# Minibinder design against a nuclear transport factor 2 family protein

The target is a nuclear transport factor 2 family protein from Pseudomonadota, possibly a single domain of it.

Target sequence: MLTTIQSHSSTPAGLHPAVAPSLAKWHAMIDSQDLGGLGAITHPDVVFRSPIAFSPYHTAAALELALTTVLQVFEDFTYHRQLASDDGLSVVLEFSARVGDKNLKGIDFIRFDKAGKIVDFEVMVRPLSGLQALGAEMGARIGQPLSAYKAKLAQSPMD

Starting 64-residue minibinder: SRRVLYRSEGIEYTEDDIDIMQFFLDLPEGATGGDPETLAKYPPEFLRELEEFARIVEEAERRR

Predicted starting complex, target first:
Amino acid sequence: MLTTIQSHSSTPAGLHPAVAPSLAKWHAMIDSQDLGGLGAITHPDVVFRSPIAFSPYHTAAALELALTTVLQVFEDFTYHRQLASDDGLSVVLEFSARVGDKNLKGIDFIRFDKAGKIVDFEVMVRPLSGLQALGAEMGARIGQPLSAYKAKLAQSPMD
Amino acid sequence: SRRVLYRSEGIEYTEDDIDIMQFFLDLPEGATGGDPETLAKYPPEFLRELEEFARIVEEAERRR
């Protein structure tokens, strides 16, 4: 049961030249519900700031896990206003979505470096009941990602 | 992130692993504020598995 996701192909005025292509790729990935290209536009040491926990994460791995999971949770995801900072390196992408019977609004507050890589990704969500619904539905769906991670950890001693 | 932060029982835990474990650890408490209905969405076996993650993250942070 996939929801209709609506996004704009246009970008806000004033984007740094390296950012515009990356933002376009971001919108294309959201439109297709396929984050396979996320790594190409993300710095490996990106800081991810979740709407659920105060302390940030400092790796692309956490960002990728969170985004791939939340795409399965949101219904009727739609972007609305899109703003750029004066230096063209930060954007605010206002969105709406539904989780079960709860409507929510939020923003993706994203900073890029001058090479067009995401270096900070912050999500804020309102109202409280929408955020709580998001957390509950993440819980209902997180078992498979956990099992997959544990299997990978057990099979592959890393560096 | 490929730097090993903690090694135990033949497993090397990198910065990526600690962030992933912390993300899993944060969901029940961070998302719910302790609300029982929301916590019930988290399978009991998931919550039990998080006890080991909490230990690993705690040890890795002590060794930074």
């Amino acid at each position: 049961m996939l929801t209709t996701i609506q996004s704009h192909s246009s970008t806000p005025a004033g984007l740094h030249p390296a950012v515009a292509p990356s933002l376009a790729k971001w919108h294309a990935m959201i439109d297709s519900q396929d984050l396979g290209g996320l790594g190409a536009i993300t710095h490996p040491d990106v800081v991810f700031r979740s709407p659920i926990a105060f302390s940030p994460y400092h790796t692309a791995a956490a960002l990728e896990l969170a985004l791939t999971t939340v795409l399965q949770v949101f219904e009727d995801f739609t972007y609305h206003r899109q703003l750029a900072s004066d230096d063209g390196l930060s954007v605010v992408l206002e969105f709406s979505a539904r989780v079960g019977d709860k409507n929510l609004k939020g923003i993706d507050f994203i900073r890029f470096d001058k090479a067009g890589k995401i270096v900070d990704f912050e999500v804020m969500v309102r109202p409280l009941s929408g955020l709580q619904a998001l957390g509950a539905e993440m819980g209902a769906r997180i078992g498979q990602p956990l099992s997959a991670y544990k299997a990978k950890l057990a099979q592959s001693p890393m560096d | 992130s490929r730097r090993v932060l903690y090694r135990s029982e033949g497993i090397e835990y990198t910065e990526d692993d600690i962030d992933i474990m912390q993300f899993f650890l944060d969901l029940p408490e961070g998302a719910t504020g302790g609300d029982p209905e929301t916590l019930a969405k988290y399978p009991p076996e998931f919550l039990r598995e998080l006890e080991e993650f909490a230990r690993i993250v705690e040890e890795a942070e002590r060794r930074r």

The site combines a largely nonpolar helical surface, including target L65, M138, I142, L146 and Y149, with a loop carrying target Y57, H58 and T59. The binder meets it mainly through helices 1 and 3.

All structures and shifts in binding described here come from computation, not experiment. Each variant is compared with the template, the best design up to that point. Residues belong to the binder unless marked as the target's.

## 1. E12H + F23I

E12, on strand 2, has no stable contact, while F23 in helix 1 rests against target Y57, L65, A66 and M138. The pair scores far below the template. No reliable bound structure emerges. Losing the aromatic ring is a plausible cause, but the two changes are not separated.

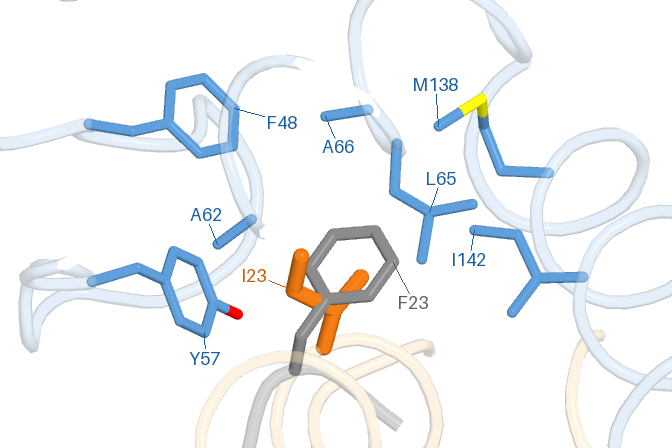
F23I, with the old side chain gray, the new one orange and target residues, including Y57, L65, A66 and M138, blue. The close-ups each come from a single predicted structure, whose polar contacts are dashed; the description keeps to bonds found in a majority of the models.

## 2. P28I

P28 sits in helix 1 without consistently touching the target. Isoleucine is predicted to strengthen binding, and this variant becomes the template. I28 reaches target G139 and I142, probably extending the nonpolar interface; removing proline may also steady the helix.

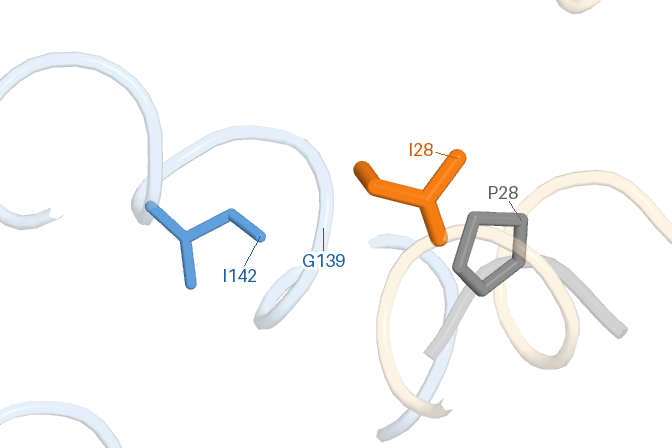
P28I beside target G139 and I142.

## 3. E52Y

In helix 3, E52 only grazes target K150. The variant underperforms in silico. Tyrosine makes equally marginal contact, so the contacts offer little explanation, though losing a negative charge near the lysine may matter.

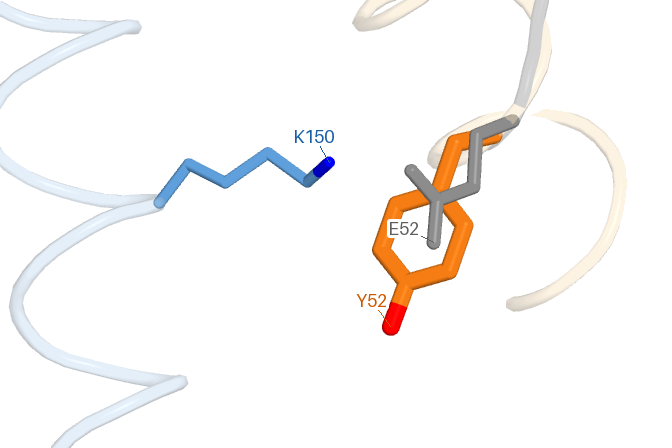
E52Y with target K150.

## 4. L27M

L27 in helix 1 lies against target M138 and I142. Methionine scores about level with the template, so leucine stays. M27 keeps those partners and adds target I52, a gain perhaps offset by the cost of ordering a more flexible chain.

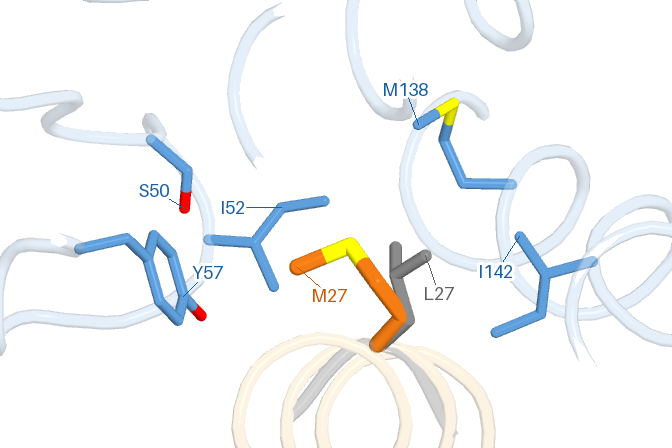
L27M near target I52, M138 and I142.

## 5. L27I

The same leucine, touching target M138 and I142, now becomes isoleucine. The calculation favors this change, and it is carried forward. I27 has the same partners, while Y42 gains a hydrogen bond to the backbone of target G139. Branching closer to the backbone may fit this surface more snugly.

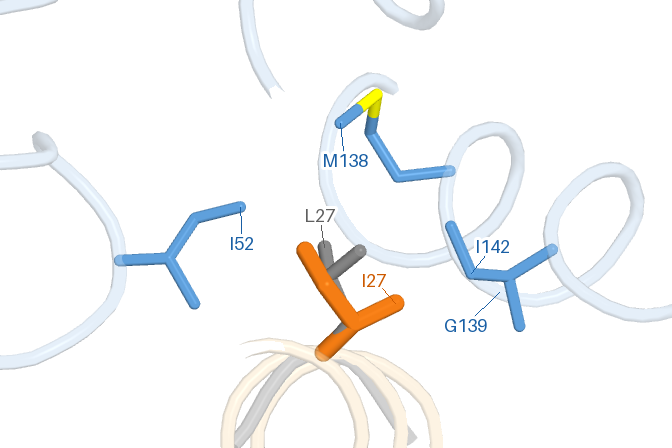
L27I near target M138, G139 and I142.

## 6. D16A + D19S

In helix 1, D16 touches target A61, while D19 lies against target Y57 and T59 and hydrogen-bonds to target H58 and T59. Predicted binding hardly moves, and the template stays. A16 only brushes target T59. S19 loses the bonds to target T59 but retains the packing and the bond to target H58's backbone, which may suffice.

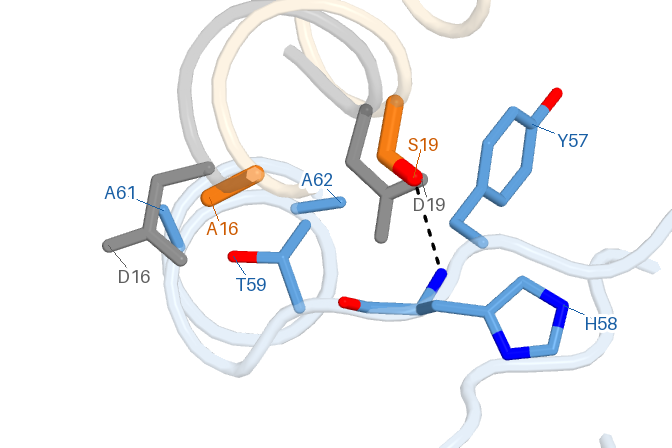
D16A + D19S with target Y57, H58, T59 and A61.

## 7. F24E

F24, in helix 1, nestles among target L65, I142, P145, L146 and Y149. With glutamate, the modelled interaction gets much weaker. Of those partners, only target I142 remains. The likely reason is that a charged group is costly to bury and cannot replace the ring's broad nonpolar surface.

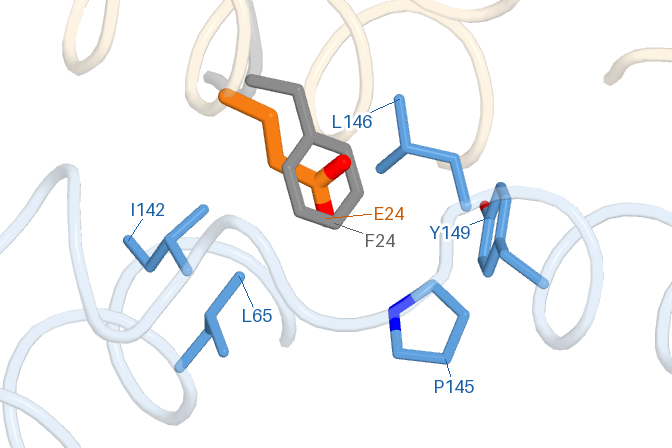
F24E among target L65, I142, P145, L146 and Y149.

## 8. F24W

Tryptophan replaces F24 in the same nonpolar patch. It scores below the template. W24 reaches all the same target residues, but M21 loses contact with target Y149, and Y42 its bond to target G139. The larger ring may push neighboring parts of the interface apart.

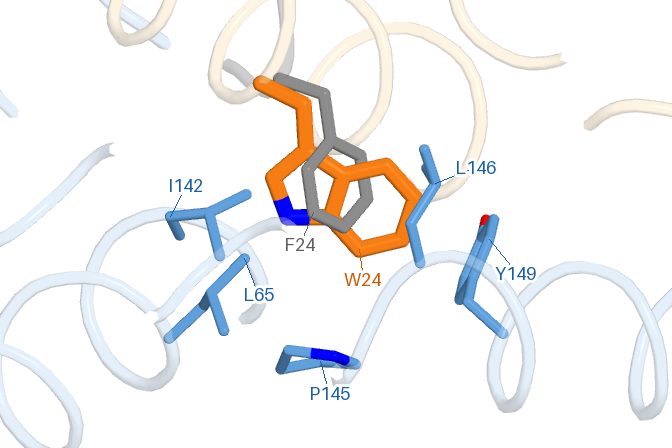
F24W among target L65, I142, P145, L146 and Y149.

## 9. D26Y

D26 in helix 1 touches target A53 and hydrogen-bonds to target Y57. Tyrosine is strongly disfavored by the calculation. The binder can no longer be placed with confidence, so its new contacts are unknown. Loss of the hydrogen bond, added bulk or both could be responsible.

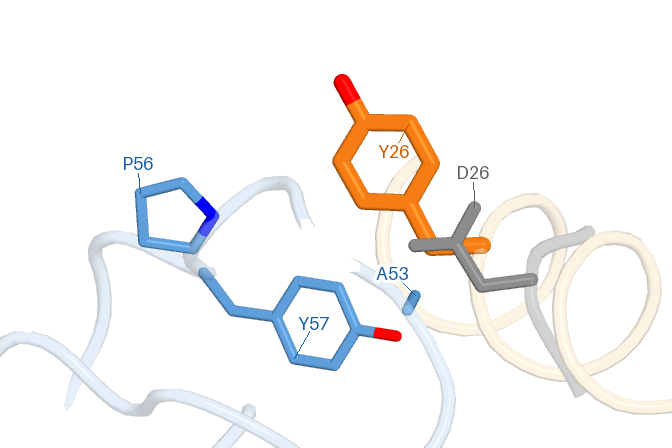
D26Y beside target A53, P56 and Y57.

## 10. D17E + E49K

D17 in helix 1 hydrogen-bonds to target Y149, and E49 in helix 3 lies along target L146 and K150. Together the changes are predicted to weaken binding. E17 trades its bond for a salt bridge with target K152, while K49 bonds to the backbone of target L146, S147 and Y149. Either the lost bond or a positive charge near target K150 could outweigh these gains.

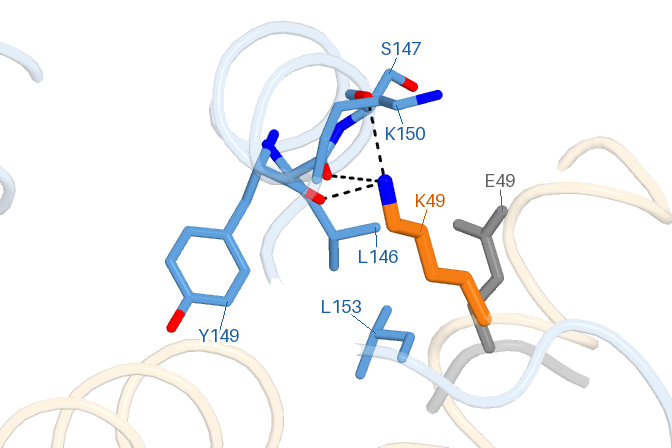
E49K with target L146, S147, Y149 and K150.

## 11. F24I

F24, which spans the patch from target L65 to target Y149, becomes isoleucine. The modelled interaction gets weaker. I24 reaches only target I142 and L146, suggesting that nonpolar character is not enough without phenylalanine's size and shape.

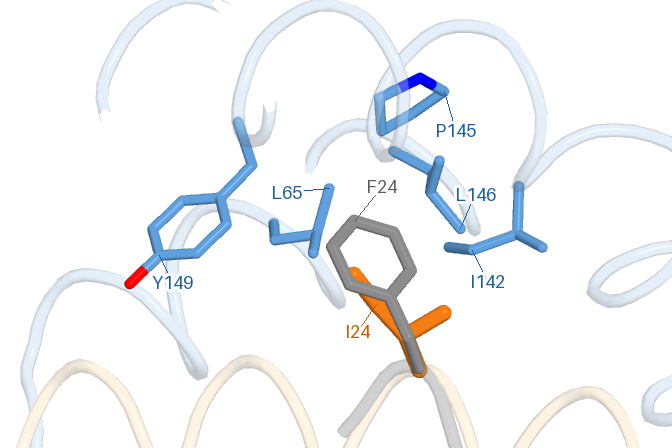
F24I among target L65, I142, P145, L146 and Y149.

## 12. I18L

I18 belongs to helix 1 but makes no lasting target contact. Leucine performs about the same in silico and is not kept. It also stays clear of the target, which probably explains the tolerance.

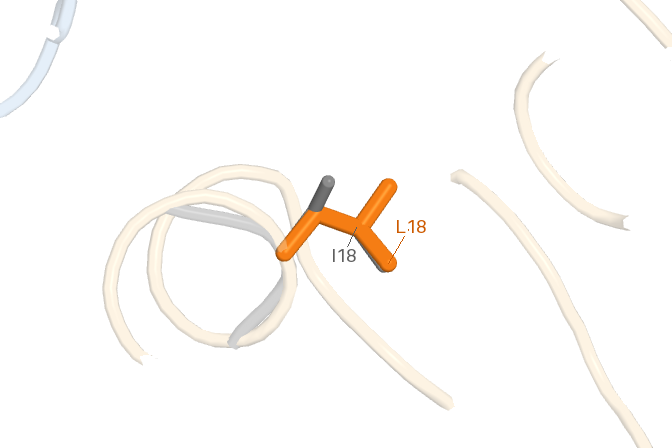
I18L, with no target residue close enough to draw.

## 13. E15H

E15 in helix 1 sits near the like-charged target D45. The calculation shows no clear preference, leaving the template unchanged. Histidine removes that pairing and skims target H58, so any repulsion was perhaps minor.

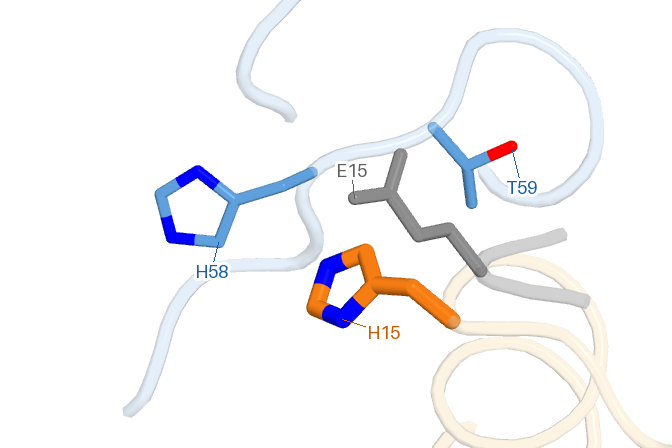
E15H near target H58 and T59.

## 14. F46L + E49D

In helix 3, F46 contacts target I142, G143 and L146, and E49 contacts target L146 and K150. This variant outperforms the template in silico and replaces it. L46 touches only target L146, while D49 keeps its partners and forms a salt bridge with target K150. The shorter acid may position its charge better, but neither change can be credited alone.

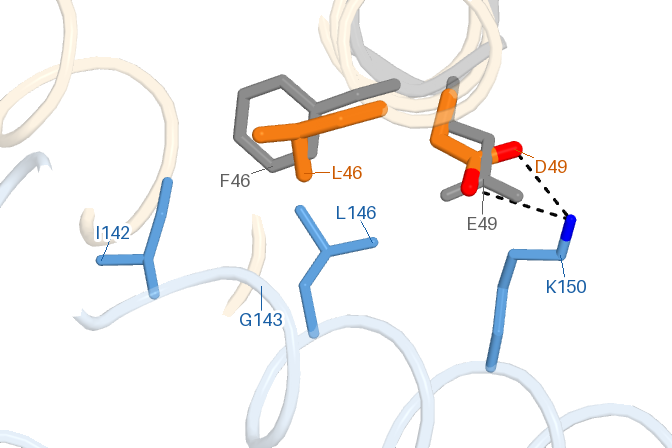
F46L + E49D with target I142, G143, L146 and K150.

## 15. I11Q + F23Y

I11 on strand 2 leans on target L153, and F23 meets target Y57, L65 and A66. The pair scores roughly even with the template and is not adopted. Q11 only brushes target L153 and S156, while Y23 preserves the ring's contacts, consistent with an aromatic side chain suiting this position.

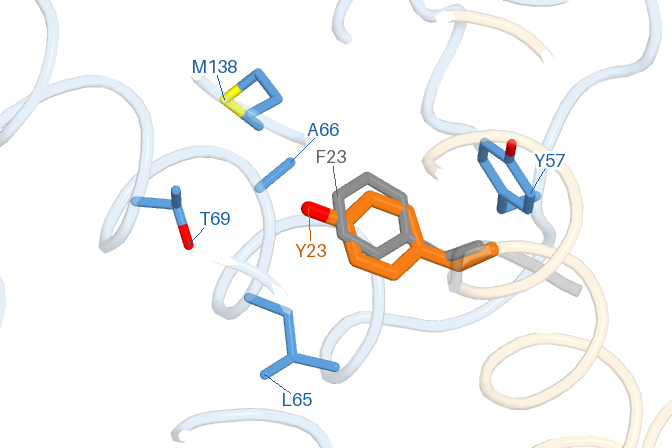
F23Y with target Y57, L65 and A66.

## 16. D49R

D49 touches target L146 and forms the salt bridge with target K150. Arginine is disfavored by the calculation. R49 retains only target L146, and although E52 now pairs with the lysine, some helix 1 contacts disappear. Together with variant 10, this suggests that a positive charge fits poorly here.

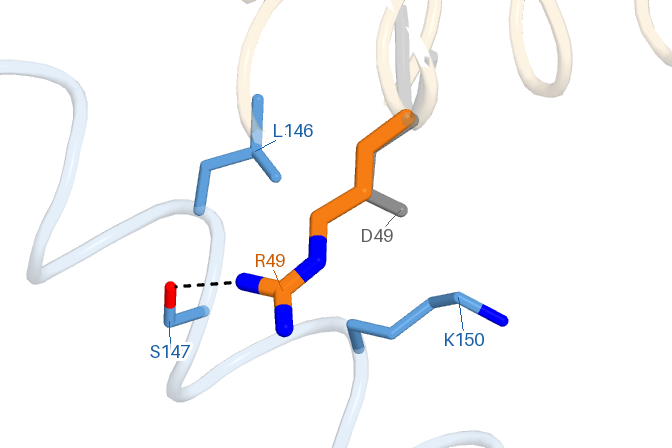
D49R beside target L146, S147 and K150.

## 17. G10M

The loop residue G10 makes only glancing contact with target M158. Predicted binding is essentially unchanged, so glycine remains. M10 lies against that residue and adds a hydrogen bond between the backbones, but contacts with a possibly mobile chain end may be worth little.

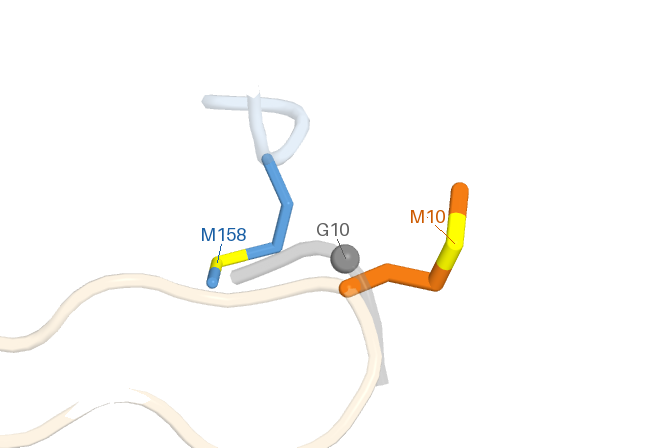
G10M with target M158.

## 18. Y42N

Y42, in a loop, rests on target G139. Asparagine scores below the template. N42 has no stable target contact, and D16 and D19 also lose interactions. A large ring can probably cover the surface that glycine leaves open, whereas the shorter amide cannot reach it.

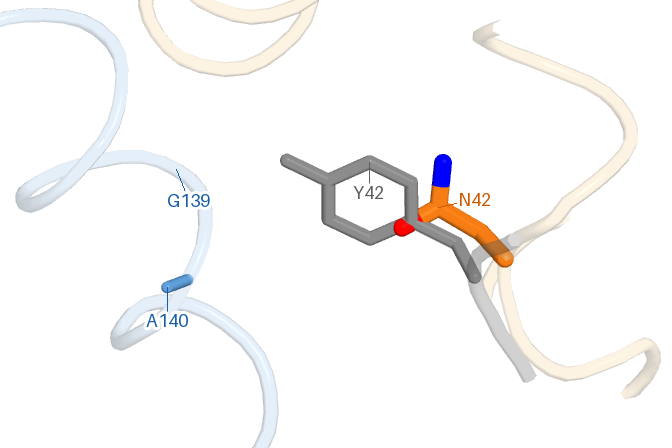
Y42N near target G139 and A140.

## The resulting design

The best design is variant 14, carrying L27I + P28I + F46L + E49D. It scores far above the starting design, and its interface is predicted with confidence.

Final sequence: SRRVLYRSEGIEYTEDDIDIMQFFLDIIEGATGGDPETLAKYPPELLRDLEEFARIVEEAERRR

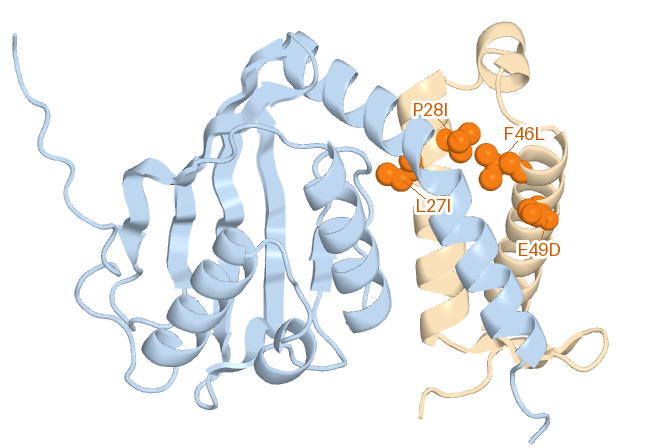
The final complex, with the target pale blue, the binder pale orange and side chains that differ from the start as orange spheres.

## What this target wants from a binder

The predictions favor a nonpolar face on helix 1. Phenylalanine at 24 suits the patch around target L65, I142 and Y149 better than the larger, smaller or charged replacements tried. Position 23 appears to need an aromatic ring, although it is only changed in pairs. Isoleucines at 27 and 28 are favored beside target I142.

Around that core, the calculation favors keeping D26 bonded to target Y57, Y42 over target G139, and an acid at 49 near target K150, best as D49 together with L46. Positions 10, 15 and 18, and 16 and 19 as a pair, tolerate the changes tried.

The predictions argue against a buried acid at 24, a bulky ring at 26, a short polar side chain at 42, a positive charge at 49 and tyrosine in place of E52.